A nanobody against an Archaeoglobus ClpX-type ZB domain protein

The surface covered by this nanobody, on a ClpX-type ZB domain-containing protein from Archaeoglobus, was made of helical faces, an adjoining patch of strands and the loops around them. Much of it was hydrophobic, with polar side chains and backbone groups in between.

The target sequence: MVKISEIDAKSMWDNTKQDLPAHQRILSEIVFSNAGSHKVCWICGNEKDIFLISSVMDNGKQMQAILCENCLMIQENTGLRVVESEKIE

The starting nanobody: QVQLVETGGGLVQAGGSLRLSCATSGFTVRGIPMGWYRQAPGKERELVASIVGRDITVYADSVKGRFTISRDNAKNTISLEMNSLKPDDTAVYYCNIVLLFKPNPSNWGQGTQVTVSS

In silico complex, binder last:
Amino acid sequence: MVKISEIDAKSMWDNTKQDLPAHQRILSEIVFSNAGSHKVCWICGNEKDIFLISSVMDNGKQMQAILCENCLMIQENTGLRVVESEKIE
Amino acid sequence: QVQLVETGGGLVQAGGSLRLSCATSGFTVRGIPMGWYRQAPGKERELVASIVGRDITVYADSVKGRFTISRDNAKNTISLEMNSLKPDDTAVYYCNIVLLFKPNPSNWGQGTQVTVSS
Repeated sequence: MVKISEIDAKSMWDNTKQDLPAHQRILSEIVFSNAGSHKVCWICGNEKDIFLISSVMDNGKQMQAILCENCLMIQENTGLRVVESEKIE
Repeated sequence: QVQLVETGGGLVQAGGSLRLSCATSGFTVRGIPMGWYRQAPGKERELVASIVGRDITVYADSVKGRFTISRDNAKNTISLEMNSLKPDDTAVYYCNIVLLFKPNPSNWGQGTQVTVSS
């Protein structure tokens, strides 16, 4: 487990966003704007049952993100390669 | 297991309209980021519309103002209403989940062909 206060989610996003497909980057920016925070699921904006995940991109680069449990399950079932996940408390 | 079935494609004259439907199973679409992708002959598959949460929608510039993505949580479906169709919209259309870190998911349905004649 990792505490939400220990996560610099803004820096994590800033370091990651240019590596994302443009459509996904635009979508996640809208999600963060609506939530007023980067400490939310990067895909749907849920702030409950969220996980800090590490994933490997097709180019071998390891990236981190925040996903809620539901989005994590769906992302894994449709091809996201997660090498580590930790619940955020 | 996630399964995706696209329907509603067909042949239509330029300026016409079509409504595509995507039946999903293996998960609930409510609150899940979903998108419509298309692939024209000789081109890579591209995301053209996405829906996240209740009211958040994002569109590629090429379809903005003409296409509308929607979700029906009761039927567990997503739809794409396409208006003012152009020959350049000719493609196979697919629905899928919007993936983090990848432009394309690995699990696809058969898609539905949309052909727009001039």

All the structures and binding effects described here were predicted by computation, and none was measured. Numbering runs sequentially along each chain rather than by an antibody scheme.

In the starting model, CDR1 lay against target I43 and I74, CDR2 against target L27 and I30, and framework residue L47 against target H23. CDR3 ran past target I74, Q75 and T78 and reached the strands around M57 and M63. Each variant was made from the best design so far, the working design, and compared with it.

With L to F at position 100, in CDR3, the nanobody was predicted to rank alongside the working design. The leucine had touched target L20, Q24 and L67. The ring kept L20 and met target W42, I43 and A65, while the backbone hydrogen bond to target Q75 survived. Elsewhere, binder F27 lost target I74 and binder S106 lost its hydrogen bonds to target T78, so gains and losses may have cancelled. The leucine stayed.

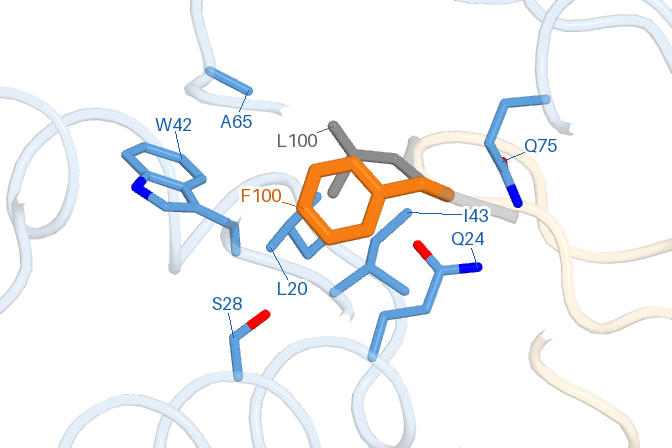
L to F at position 100, with the old side chain gray, the new one orange and target residues, including L20, W42 and I43, blue. Throughout, dashed lines are the polar contacts of just the one model drawn; the text follows the consensus of the predictions, so the two can differ.

The next variant paired Y to W at position 59 with F to Y at position 101, and was expected to hold the target more weakly. Binder Y59, in CDR2, had no lasting target contact, whereas binder F101 sat among target T16, L20, S55, M57, M63 and A65. A hydroxyl might be costly in that mostly apolar patch, but the complex could not be modelled reliably and neither mutation was isolated. Both were dropped.

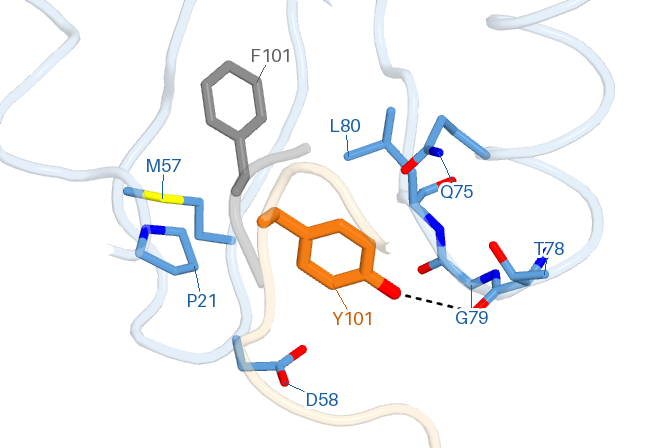
F to Y at position 101, shown with target P21, M57, D58 and L80.

Changing I to L at position 97, in CDR3, left the nanobody sticking about as before in the prediction. Both isomers rested on target I74 and T78, suggesting that either shape could supply the hydrophobic contact. Binder S106 lost its backbone-to-backbone hydrogen bond with target T78 at no evident cost, and the isoleucine was retained.

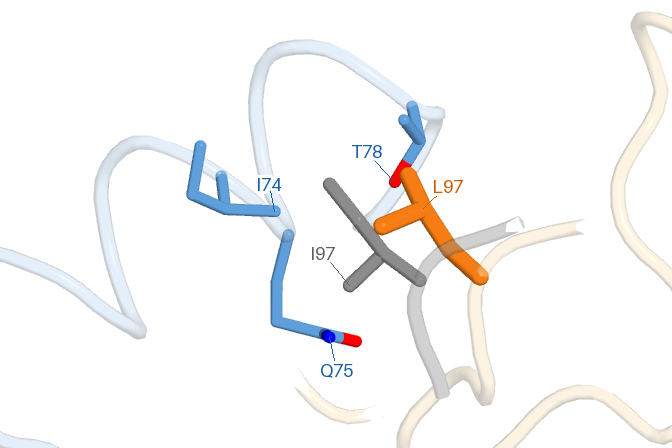
I to L at position 97, beside target I74, Q75 and T78.

As for P to K at position 33 together with L to S at position 99, the computed binding was looser. Binder P33, in CDR1, had leaned on target I43, and binder L99, in CDR3, on target Q75 and T78. Putting charged and polar groups in place of these apolar ones plausibly spoiled the fit, although no trustworthy arrangement emerged and the blame could not be divided. Neither was kept.

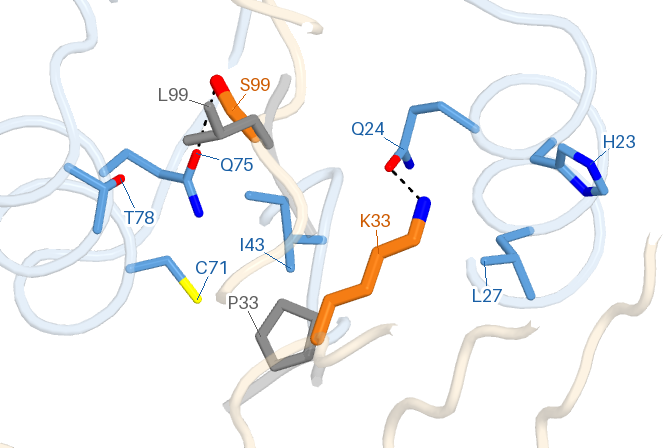
P to K at position 33 and L to S at position 99, with target L27, I43, Q75 and T78.

Next came F to V at position 27, in CDR1, which tended to leave predicted binding alone. The valine still reached target I74, as the ring had, so a smaller hydrophobic group seemed sufficient in this setting. The working design kept its phenylalanine.

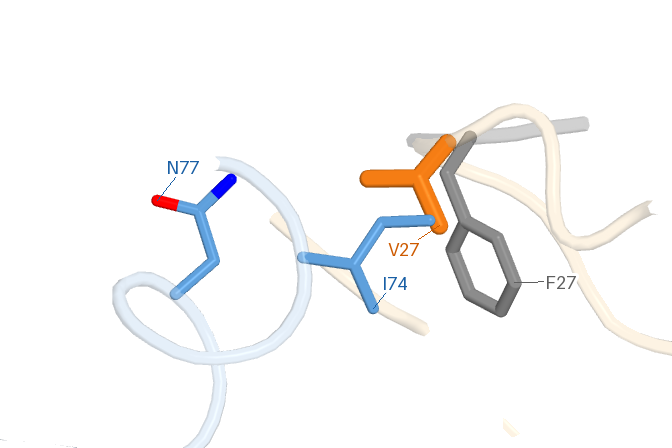
F to V at position 27, near target I74 and N77.

Given V to F at position 52 and I to L at position 97, modelled binding dropped. Binder V52, in CDR2, had sat against target L27, and the variant could not be placed on the target with any certainty. Since the mutation at 97 had been neutral alone, suspicion fell on the phenylalanine, perhaps too bulky against that helix, though a joint effect remained possible. The pair was discarded.

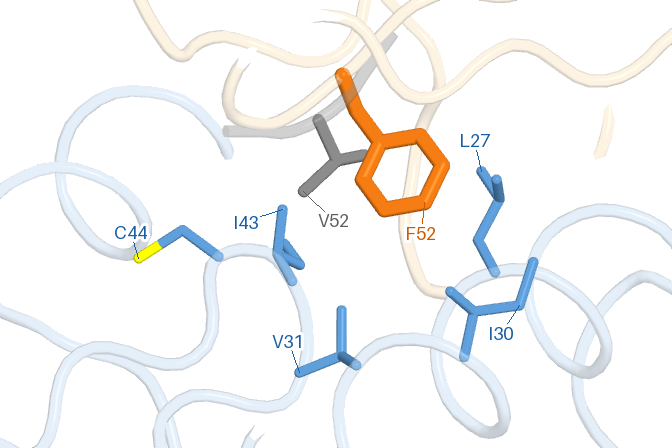
V to F at position 52, with target L27, I30, V31 and I43.

With G to D at position 35, in CDR1, the nanobody ranked above the working design as a predicted binder. The glycine had made no persistent contact, but the aspartate lay against target H23 and hydrogen bonded to it, a natural pairing of carboxylate and imidazole. Binder S50 also bonded to that histidine, binder I56 reached target N34, and binder V98 reached target L27. These gains apparently outweighed the lost hydrogen bonds from binder S106 to target T78, and D35 was carried forward.

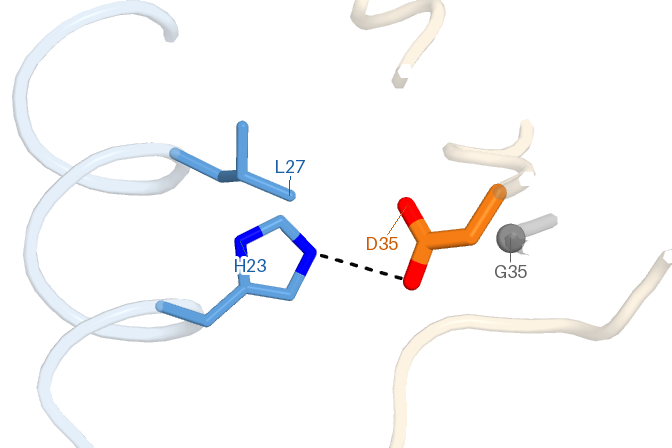
G to D at position 35, beside target H23 and L27.

After S to E at position 106, in CDR3, the target was expected to be held about equally tightly. By now the serine only grazed target T78, and the glutamate found no regular partner. Its charge probably stayed in solvent, and the mutation was not adopted.

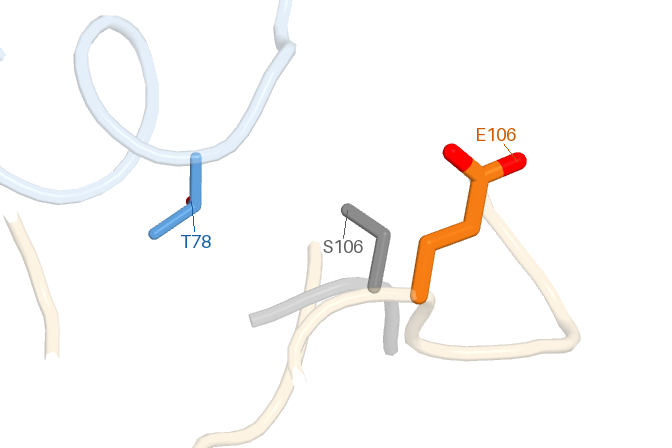
S to E at position 106, with target T78.

Together, G to R at position 31 and R to S at position 54 made the nanobody stick more tightly in the prediction. In CDR1, the glycine had just brushed target C44, whereas the arginine hydrogen bonded to the backbone of target C44 and G45. A long side chain rich in donors suits a loop's exposed carbonyls. Position 54, in CDR2, had no sustained contact before or after, so the visible gain was at 31, but the separate contributions were untested. Both entered the working design.

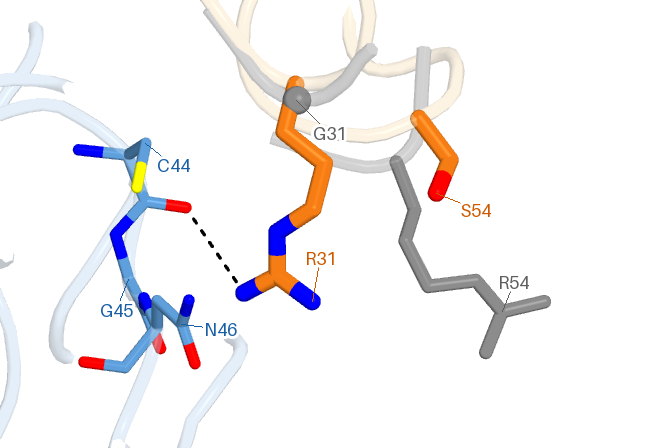
G to R at position 31 and R to S at position 54, with target C44, G45 and N46.

When F to V at position 27 was tried on this new background, the computed binding was looser. Either residue still touched target I74, so the contacts did not explain the loss. The same mutation had been neutral before positions 31, 35 and 54 changed, a reminder that tolerance can depend on the rest of the sequence. The phenylalanine stayed.

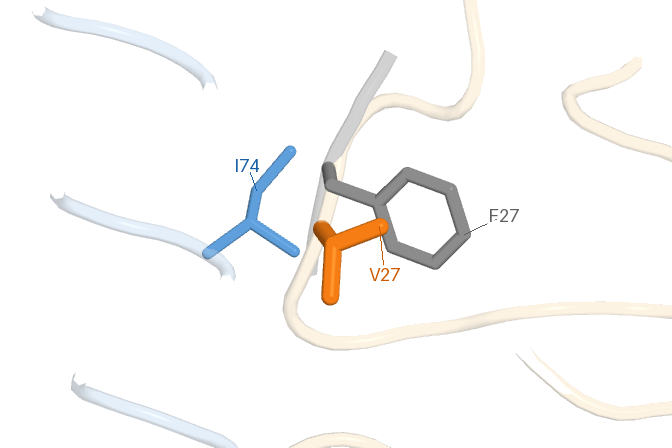
F to V at position 27, next to target I74.

Then came K to W at position 102, in CDR3, which tended to worsen predicted binding. The lysine had made only glancing contact with target P21, Q24, D58 and G79. The indole settled on G79, and binder L100 gave up target L80 while binder F101 gained it. Binder F101 also lost a backbone hydrogen bond to target Q24, and binder P103 lost target P21. Accommodating the large ring may have disturbed the loop, and the lysine was retained.

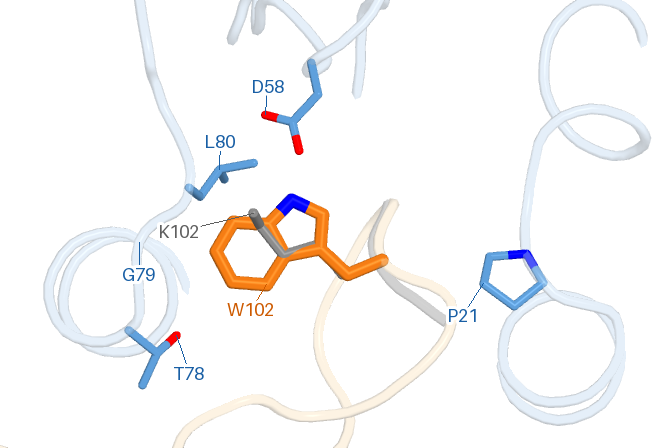
K to W at position 102, among target P21, D58, G79 and L80.

Given D to N at position 35, modelled binding fell. The amide still hydrogen bonded to target H23 but no longer nestled against it, and binder L100 lost target I43, although binder F101 gained target L80. Since the two side chains are almost the same size, the result suggested that the carboxylate's charge or bonding geometry mattered. The aspartate remained.

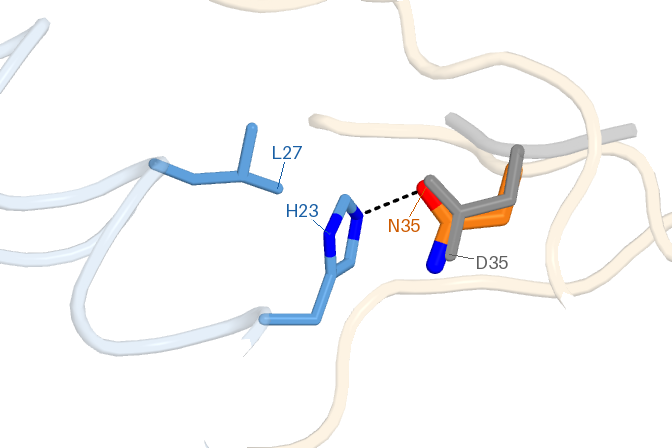
D to N at position 35, with target H23 and L27.

With P to L at position 33, the nanobody was predicted to rank far below the working design. The leucine kept the proline's contact with target I43 and added target L27. Around it, binder V52 moved from target L27 to V31, binder V98 lost L27 as binder V58 gained it, and binder L99 gained target T78 while binder L100 lost target L80. The larger side chain may have displaced its neighbours, or CDR1 may have needed proline's rigidity. Either reading would also fit the earlier variant with lysine here. The proline was kept.

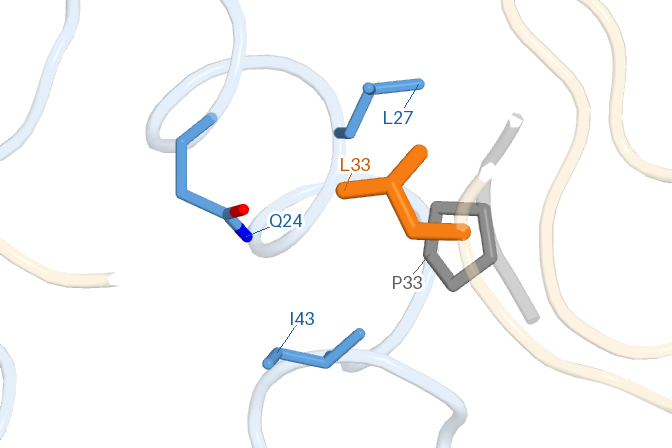
P to L at position 33, near target Q24, L27 and I43.

After F to L at position 101, the target was expected to be held far more tightly. The ring had spanned target L20, S55, M57, M63 and A65, with a backbone hydrogen bond to target Q24. The leucine lacked that bond and touched only target M57, M63 and L80. Meanwhile binder V98 gained target H23 and Q24, though binder S50 lost its bond to H23 and binder V52 lost target L27. A smaller aliphatic group perhaps fitted the methionines better and let CDR3 settle, consistent with the poorer showing of the variant carrying tyrosine. L101 joined the working design.

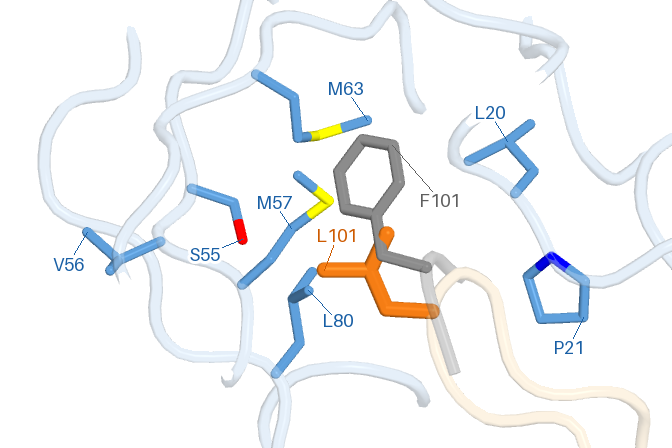
F to L at position 101, among target L20, S55, M57, M63 and L80.

Changing D to Y at position 35 made the nanobody stick far less tightly in the prediction. The ring lay against target H23 and L27 but made no hydrogen bond to the histidine. Binder V52 regained target L27, while binder R31, I56 and V98 lost close contact with target C44, I30 and H23, respectively. Alongside the glycine and asparagine results, this pointed to a site suited to a short acidic side chain, and the aspartate stayed.

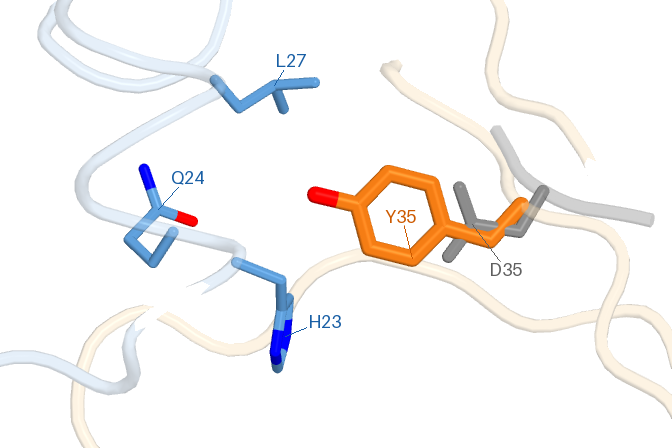
D to Y at position 35, beside target H23, Q24 and L27.

The mutation I to V at position 32, in CDR1, tended to improve predicted binding. Both residues rested on target I74, and the contacts offered no explanation. Trimming a methyl group may simply have eased a snug fit against the helix. The valine was carried forward.

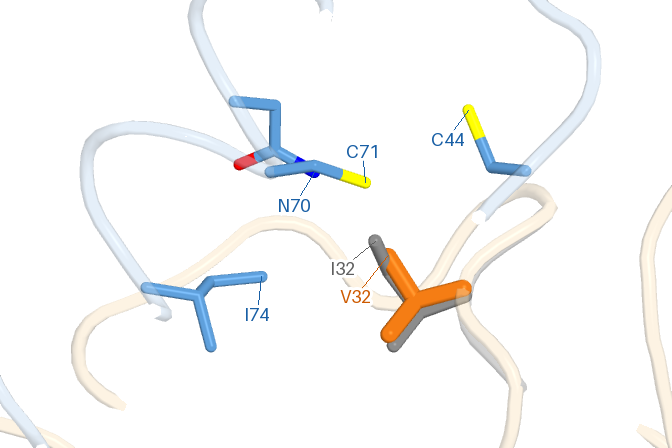
I to V at position 32, with target C44, N70, C71 and I74.

The best design overall thus combined G to R at position 31, I to V at 32, G to D at 35, R to S at 54 and F to L at 101. It was predicted to bind far better than the starting nanobody, and its interface was modelled with confidence.

Its sequence: QVQLVETGGGLVQAGGSLRLSCATSGFTVRRVPMDWYRQAPGKERELVASIVGSDITVYADSVKGRFTISRDNAKNTISLEMNSLKPDDTAVYYCNIVLLLKPNPSNWGQGTQVTVSS

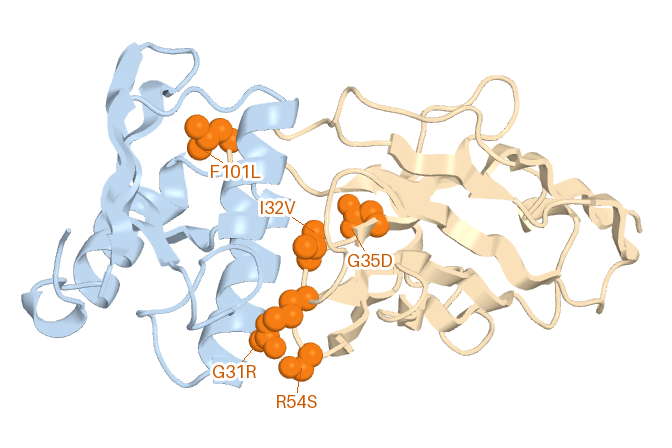
The whole final complex, with the target pale blue, the binder pale orange and the side chains that differ from the start as orange spheres.

For this target, the predictions favored a largely aliphatic interface with a few well-placed polar groups. In CDR1, that meant aspartate at 35 for target H23, proline at 33 against target I43, and valine at 32 with phenylalanine at 27 over target I74. Arginine at 31, tested only together with serine at 54, engaged the target backbone at C44. In CDR3, leucine was preferred at 101 for target M57, M63 and L80, while binder V98 and L100 combined hydrophobic contact with backbone hydrogen bonds to target Q75. Binder I97 covered target T78, and I56 in CDR2 covered target I30 and N34.

The predictions argued against replacing the proline at 33 with leucine, putting an amide or a ring at 35, placing tryptophan at 102, or shrinking 27 in the later background. Less certainly, because they came in pairs, they also disfavored a ring at 52 and more polar residues at 33, 99 and 101. On this surface, a side chain that matched the local chemistry and left room for its neighbours generally fared better than one that merely touched more of the target.